Researcher: The target is a PadR family transcriptional regulator from Coprococcus catus, possibly just one domain of it. Its sequence: MNKNEEAMITKLKRSTTEVLLLSLLSQKDMYGYQLTAEMKQQSNGLCNYNETTFYPILNRLLNQNMISMTRMITDQQRVRVYYHLEESGKEYYEDLKRACRLYMTTIDKILSSTEVNNNEPFN

The starting binder is a nanobody: QVQLQESGGGLVQAGGSLRLSCAASGNISSNSAFGWYRQAPGKEREFVAAIMRGGTTEYADSVKGRFTISRDNAKNTVYLQMNSLKPEDTAVYYCASLTRSYWGQGTQVTVSS

Folding the sequences together gives this model.
């Protein structure tokens, strides 16, 4: 992948981080490291974020009551923070998903159009 | 008023099985996150298993493959199925509401060699 292709993918990743994060949480409750691991796995490595990329988004969603968190002590006295998608967050996710799908379908149609000769036969 | 009540503990030989129950009542929702913790004499309470609001489960490494946490929302009850028990599993087992930070009274599990 050349520099121009990488730059385009970087811009697309930045603009879609929130809807993809919500998509992960719509599947199950997850903690921070699990979110990065699942994003990488489900994108076949294309979306390789670190946790610091997610934290501003998670904090905003928490402040808006669209997600909630549960703290627990796990093995080795580690604290894990699980995030849960609330009903208002599910509604928000569905809105973003619909808009994202509409836009991507539209772009795909534009990019797939061809300028070859379109002489259709007449009866 | 007791809001979390454990039951199902007892004495069992190594290799045996037990099923612990935790009945939730009062203001504790069955859709809350719950955990099982255990404490052996002279040791600190340690994590065993948890079930999140969305159904995601977590286990301590020492119990993976042997213990299964589950819930029955209709009965407002959380379970811990313990198979292939070892003497090292001997402890008082506590149910906890991770959302509300409530603890049960504990149930004794004793595994004889």
């Amino acid at each position: 992948m050349n520099k121009n292709e990488e730059a385009m993918i970087t811009k697309l990743k930045r603009s879609t981080t929130e809807v993809l994060l919500l998509s992960l949480l719509s599947q199950k409750d997850m903690y921070g490291y699990q979110l990065t691991a699942e994003m990488k796995q489900q994108s076949n490595g294309l979306c390789n974020y670190n946790e610091t990329t997610f934290y501003p988004i998670l904090n905003r969603l928490l402040n808006q009551n669209m997600i909630s968190m549960t703290r627990m002590i796990t093995d080795q006295q580690r604290v894990r923070v699980y995030y849960h998608l609330e009903e208002s967050g599910k509604e928000y996710y569905e809105d973003l998903k619909r808009a994202c799908r509409l836009y991507m379908t539209t772009i795909d149609k534009i990019l797939s159009s061809t300028e070859v000769n379109n002489n259709e036969p007449f009866n | 008023q007791v809001q979390l009540q454990e039951s199902g503990g007892g004495l069992v030989q190594a290799g045996g099985s037990l099923r612990l129950s935790c009945a939730a009542s009062g203001n504790i929702s069955s859709n809350s996150a719950f955990g099982w913790y255990r404490q052996a004499p002279g040791k600190e309470r340690e994590f065993v298993a948890a079930i999140m609001r969305g159904g995601t489960t977590e286990y301590a490494d020492s119990v993976k493959g042997r213990f299964t946490i589950s819930r029955d929302n209709a009965k407002n009850t959380v379970y811990l199925q313990m198979n292939s028990l070892k003497p090292e599993d001997t402890a008082v087992y506590y149910c906890a509401s991770l959302t509300r930070s409530y603890w049960g009274q504990g149930t004794q599990v004793t595994v004889s060699s």

How does it sit?

Modeller: All structures and outcomes here are computed, and none is an experimental measurement. Numbering is sequential along each chain, with no antibody scheme.

The nanobody lies against the target's strands and neighbouring loops. In CDR2, Ala50 and Met52 rest against the target's Met72, with Met52 also touching Asp29 and Tyr82. The binder's Arg53 forms a salt bridge with the target's Glu86, hydrogen-bonds to Ser68 and lies against His84. Its backbone, that of Gly54 and the side chain of Thr56 hydrogen-bond to the target's Asp29, while the binder's Glu58 engages Arg80 and Tyr82.

From the framework, Tyr37 hydrogen-bonds to the backbone of the target's Ile73, Phe47 covers Met72 and Thr74, and the backbone of Asp61 bonds to Asp75 despite their like charges. Leu98 of CDR3 also meets the target's Met72.

Researcher: What happens with A33T in CDR1 and R53H in CDR2?

Modeller: The variant ranks far lower than the starting design, which remains the parent. It cannot be placed reliably on the target. Ala33 only grazes the target's Thr70, whereas Arg53 reaches Ser68, His84 and Glu86. Histidine is shorter and mostly uncharged, so losing the salt bridge is a plausible cause, though threonine may contribute.

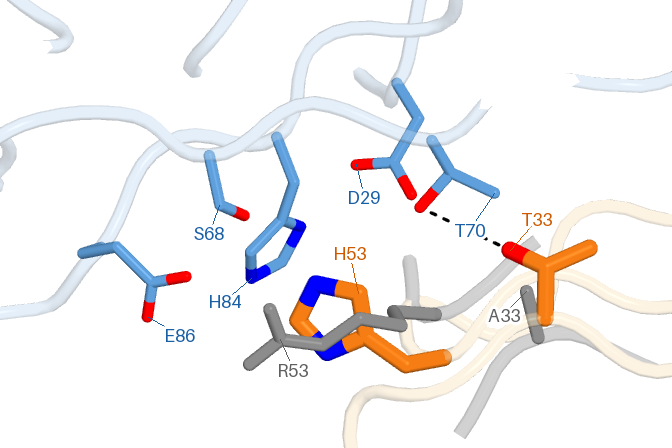
R53H and A33T near the target's Asp29, Ser68, Thr70, His84 and Glu86, with old side chains gray, new ones orange and target residues blue. Here and below, any dashes link polar atoms that lie close in one sampled model; some don't hold up in repeat predictions, and the text doesn't count them.

Researcher: And M52L with T56N, both in CDR2?

Modeller: This variant is superior by the score and becomes the parent. Leu52 keeps the target's Asp29 and Tyr82 but leaves Met72. Asn56 preserves the hydrogen bond to Asp29's backbone and adds contact with the target's Lys28. The binder's Glu58 trades its salt bridge to Arg80 for contact with Met72, and its Arg45 gains a backbone hydrogen bond to Gln77. A less flexible leucine or the added loop contact could help, but their effects are not separated.

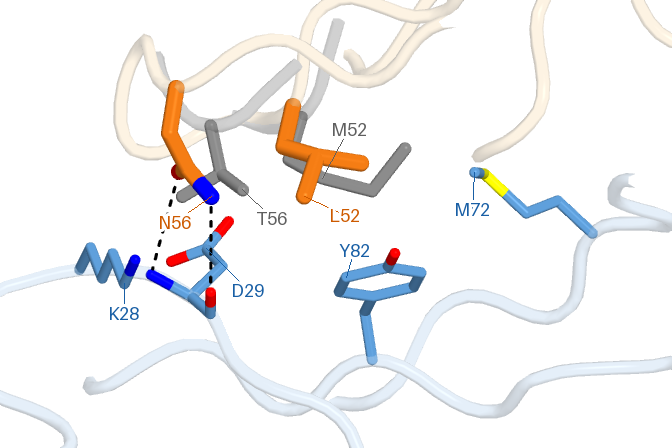
M52L and T56N beside the target's Lys28, Asp29, Met72 and Tyr82.

Researcher: What about L52G and R53P in that loop?

Modeller: Together they are predicted to be strongly deleterious, and no dependable binding position emerges. Glycine removes the side chain lying against the target's Asp29 and Tyr82. Proline cannot reach Glu86, has no backbone NH and constrains the loop. Either change might be enough.

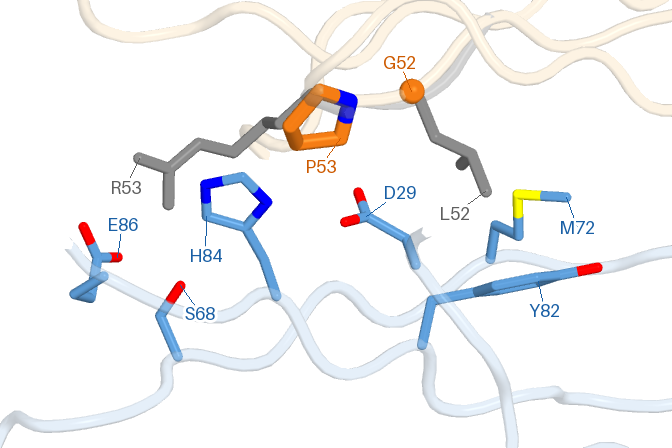
R53P and L52G laid onto the parent's pose, with the target's Asp29, Ser68, Met72, Tyr82, His84 and Glu86.

Researcher: How does S101D in CDR3 fare?

Modeller: It ranks about level with the parent and is not kept. Neither serine nor aspartate makes lasting contact with the target, so the charge probably sits in solvent. A packing contact between the binder's Tyr37 and the target's Ile73 disappears without evident cost.

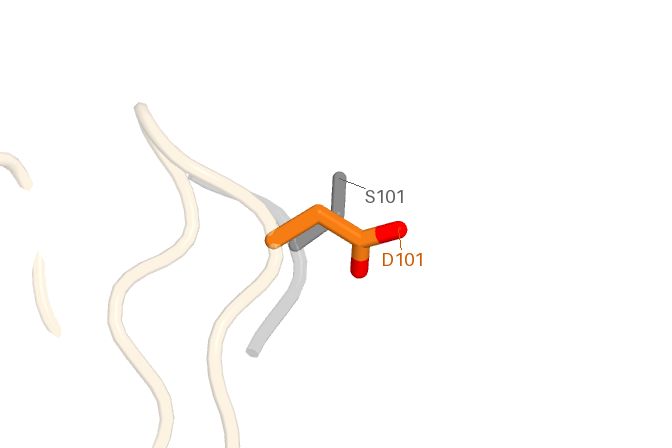
S101D, with no target residue close enough to draw.

Researcher: And its neighbours, T99N with R100D?

Modeller: That variant is more likely to bind, by the model, and both substitutions carry forward. Thr99 only brushes the target's Thr70, whereas Asn99 rests against it and forms a hydrogen bond, presumably because the amide reaches farther. Position 100 has no persistent partner before or after. The new bond is the visible explanation, but the charge reversal may matter too.

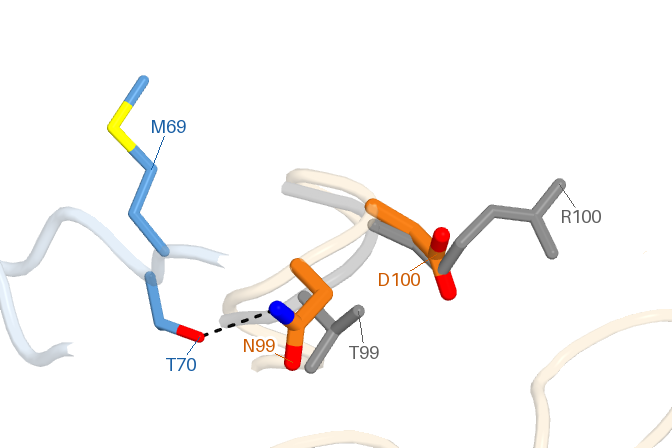
T99N and R100D near the target's Met69 and Thr70.

Researcher: Still in CDR3, what does L98R do?

Modeller: It is inferior by the score, so leucine stays. Leu98 lies against the target's Met72, while arginine finds no stable partner. The binder's Asn99 moves its hydrogen bond from Thr70 to the backbone of Arg71, and Arg53 loses its bond to the target's Ser68. A charged side chain seems a poor substitute for nonpolar cover over methionine.

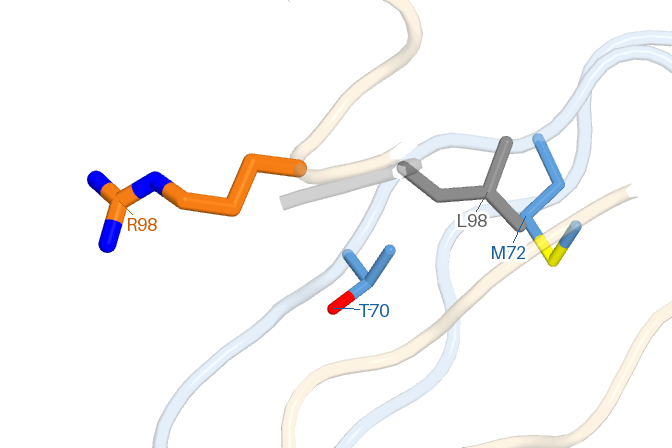
L98R beside the target's Thr70 and Met72.

Researcher: What about G54A in CDR2?

Modeller: It is predicted to be beneficial and gives the new parent. The backbone hydrogen bond to the target's Asp29 survives, and the residue now also nestles against Lys28 and Asp29. The added methyl group probably fills a small gap and may steady the loop. As the only substitution, it can take the credit.

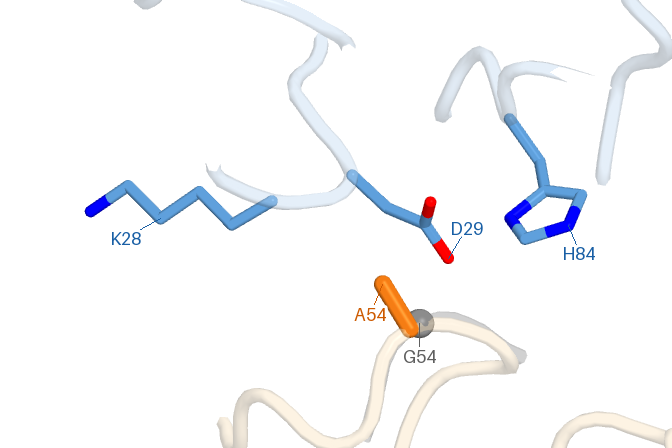
G54A with the target's Lys28, Asp29 and His84.

Researcher: And Y59R, at the end of CDR2?

Modeller: That is predicted to be neutral, and the parent stands. Tyrosine and arginine alike only skim the target's Asp75. An opposite charge nearby might look attractive, but no salt bridge forms.

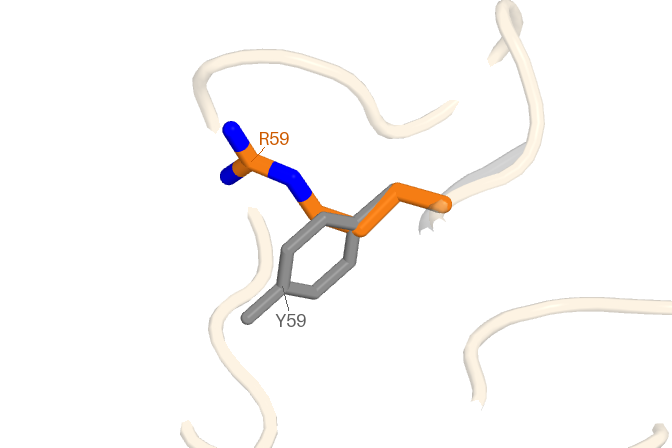
Y59R, with no target residue near enough to be shown.

Researcher: What comes of L52F in CDR2 with D100H in CDR3?

Modeller: The variant ranks lower and is dropped. In the current parent, Leu52 touches the target's Met72 as well as Asp29 and Tyr82, and phenylalanine meets the same residues. Unlike Asp100, His100 lies against the target's Ile73 and hydrogen-bonds to its backbone. The binder's Arg53 gains a hydrogen bond to His84 and Asn56 gains packing with Asp29, but Asp61 leaves the target's Asp75, losing both the backbone bond and the like-charge approach. The ring may shift the fit, although the contacts do not clearly explain the decline.

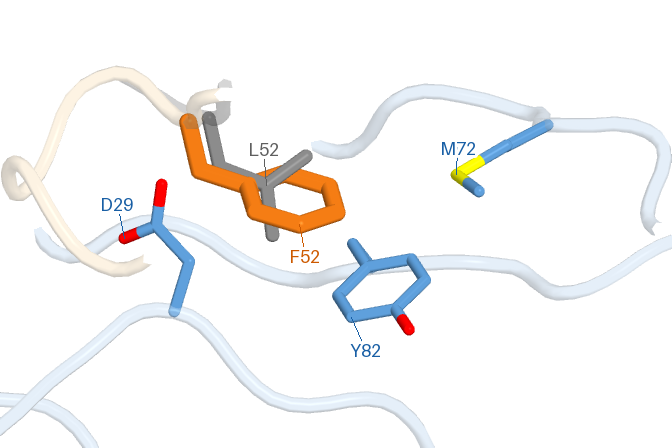
L52F among the target's Asp29, Met72 and Tyr82.

Researcher: And L52I alone?

Modeller: It is far less likely to bind, by the model. Leucine's fit against the target's Asp29, Met72 and Tyr82 gives way to an uncertain placement of the whole nanobody. Isoleucine has the same size and similar hydrophobicity but branches next to the backbone, which suggests that shape matters here.

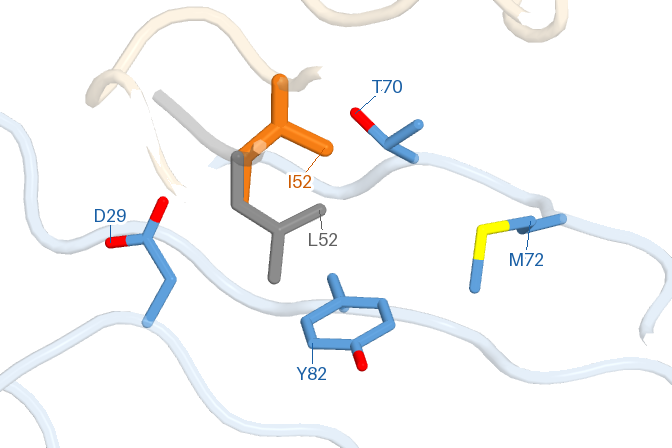
L52I with the target's Asp29, Thr70, Met72 and Tyr82.

Researcher: What about R53S with N56F in CDR2?

Modeller: The variant is markedly inferior by the score, with no trustworthy docking position. Serine is uncharged and too short to replace arginine's bridge to the target's Glu86. Phenylalanine's side chain cannot make asparagine's hydrogen bond to the backbone of the target's Asp29. Both losses could count.

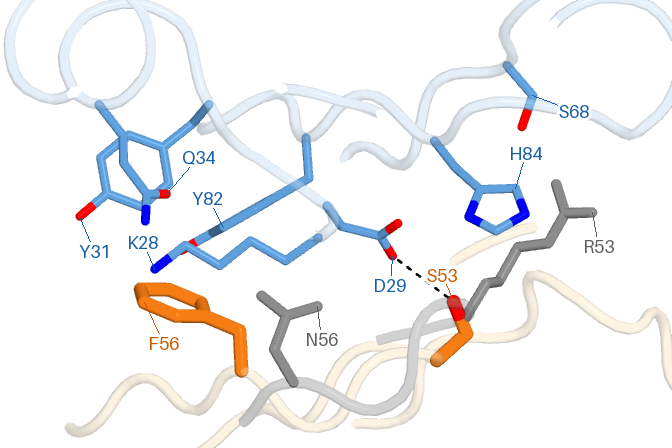
R53S and N56F near the target's Lys28, Asp29, Tyr31, Gln34, Ser68, Tyr82 and His84.

Researcher: And two tyrosines there, L52Y and R53Y?

Modeller: They rank far below the parent, and the model cannot settle on an arrangement for the complex. Tyr52 may crowd the space leucine occupies between the target's Asp29, Met72 and Tyr82, while Tyr53 offers no positive charge to Glu86. The blame cannot be divided.

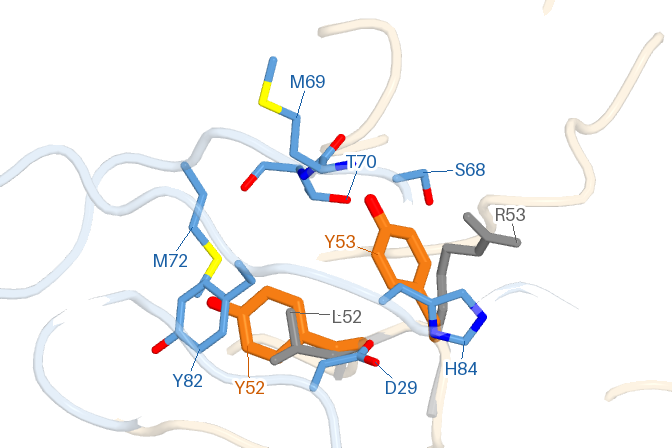
R53Y and L52Y laid onto the parent's pose, with the target's Asp29, Ser68, Met69, Thr70, Met72, Tyr82 and His84.

Researcher: How does L98M in CDR3 compare?

Modeller: It is roughly equal by the score, so leucine is retained. Methionine keeps the contact with the target's Met72 and extends to Thr70, while the binder's Glu58 gains a hydrogen bond to the target's Gln34. These additions bring no clear advantage. Set beside the arginine variant, this suggests that nonpolar character is what position 98 needs.

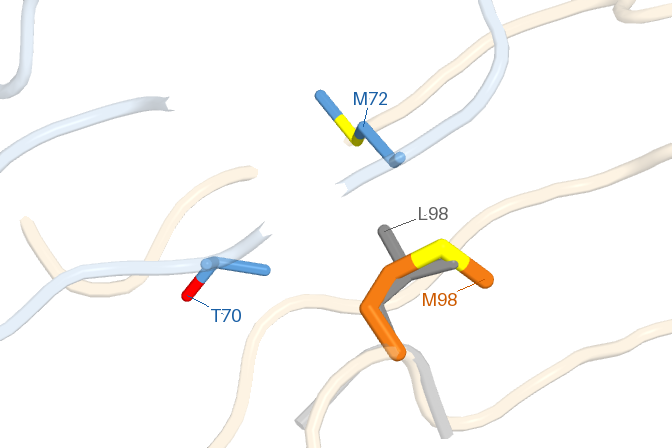
L98M next to the target's Thr70 and Met72.

Researcher: What does D100H do by itself?

Modeller: It is predicted to be neutral and is not adopted. Neither residue holds a contact with the target, so the bond to Ile73 seen alongside L52F does not recur. Because the parent is the same, this points to phenylalanine, alone or in combination, as the source of that earlier decline. It also suggests position 100 needs no negative charge.

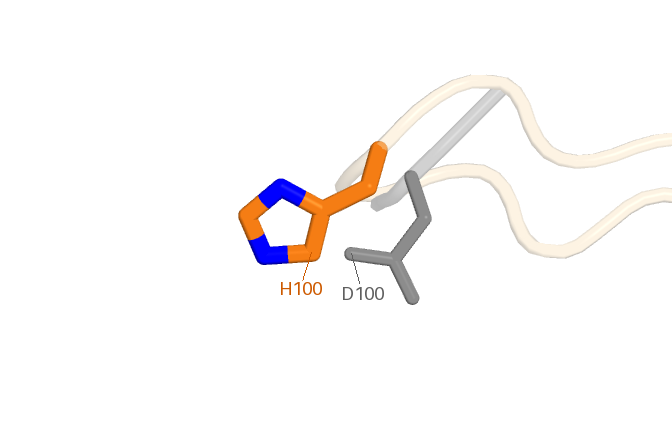
D100H, with no target residue within drawing range.

Researcher: And L52V in CDR2?

Modeller: That is predicted to be highly deleterious, leaving no reliable pose. Valine is shorter than leucine and may fail to span the target's Asp29, Met72 and Tyr82. It also shares isoleucine's branch near the backbone, which strengthens the argument about shape.

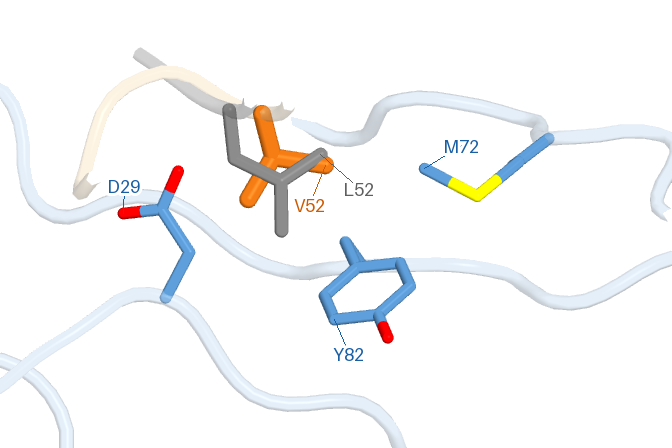
L52V beside the target's Asp29, Met72 and Tyr82.

Researcher: What about L52E?

Modeller: It is much less likely to bind, by the model, and its placement is unresolved. Glutamate would put a negative charge near the target's Asp29 and against the largely nonpolar Met72 and Tyr82. Repulsion and the cost of burying a charge are both reasonable explanations.

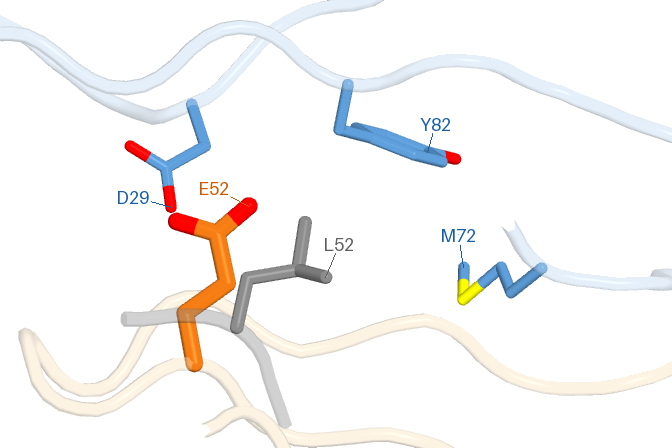
L52E laid onto the parent's pose, with the target's Asp29, Met72 and Tyr82.

Researcher: And N31D with A33P in CDR1?

Modeller: The variant ranks about the same, and the parent is unchanged. Position 31 stays clear of the target, while proline turns alanine's glancing contact with the target's Thr70 into closer packing. Some tolerance at position 33 fits the idea that R53H hurt the first variant, though threonine is not tested alone.

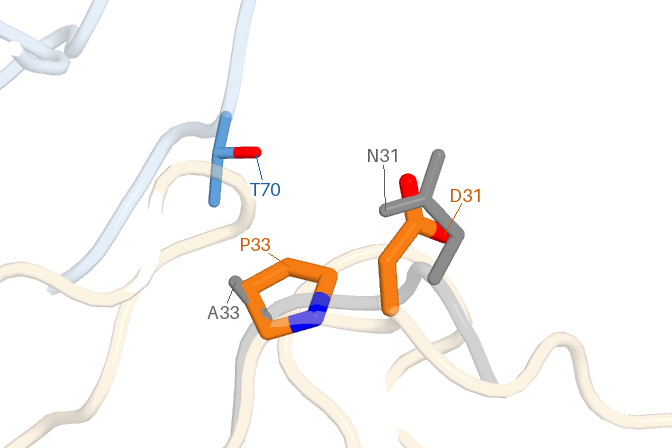
A33P and N31D with the target's Thr70.

Researcher: What does A50Y in CDR2 do?

Modeller: It ranks far lower and is discarded. Like alanine, tyrosine touches the target's Met72, and it also reaches Thr74 and hydrogen-bonds to the backbone of Ile73. The binder's Phe47 gains contact with Asp75, while Tyr37 loses its packing against Ile73. The contacts alone do not explain so large a fall; the ring may be too bulky for a closely fitted spot.

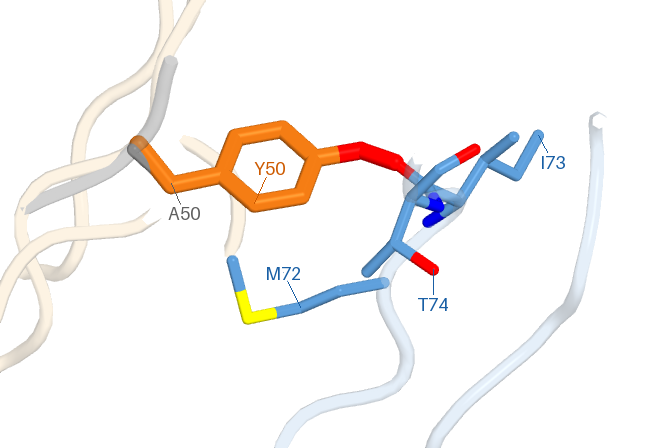
A50Y against the target's Met72, Ile73 and Thr74.

Researcher: Which design is best overall?

Modeller: The one carrying M52L, G54A, T56N, T99N and R100D. It ranks far higher than the start, and its predicted interface is confident. Its sequence: QVQLQESGGGLVQAGGSLRLSCAASGNISSNSAFGWYRQAPGKEREFVAAILRAGNTEYADSVKGRFTISRDNAKNTVYLQMNSLKPEDTAVYYCASLNDSYWGQGTQVTVSS

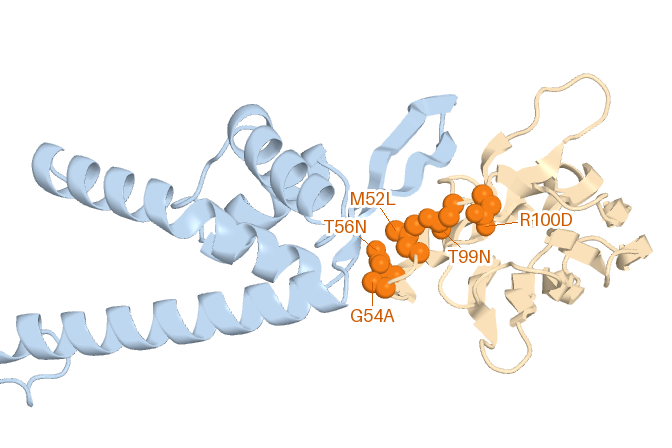
The final complex, with the target pale blue, the binder pale orange and side chains that differ from the start as orange spheres.

Researcher: So what does this target want from a binder?

Modeller: The predictions favor a closely fitted CDR2. Position 52 does best with leucine against the target's Asp29, Met72 and Tyr82, with the original methionine also supporting a pose. Position 50 favors alanine over tyrosine beside Met72. Arg53 is worth keeping for its links to the target's Ser68, His84 and Glu86: every variant replacing it falls sharply, although each carries a second substitution. At the target's Lys28 and Asp29, the predictions favor Ala54 and a small hydrogen-bonding residue such as Asn56.

In CDR3, they favor leucine or methionine at 98 over the target's Met72, and Asn99, which arrives together with Asp100, bonding to Thr70. The binder's Tyr37, Arg45, Phe47, Glu58 and Asp61 complete the interface along the target's strands, but are never varied. Positions 31, 59, 100 and 101 appear tolerant.

The things to avoid are isoleucine, valine, glutamate and probably aromatic rings at 52, bulk at 50, and arginine at 98. Extra contacts do not by themselves improve predicted binding; shape and chemistry have to suit the spot.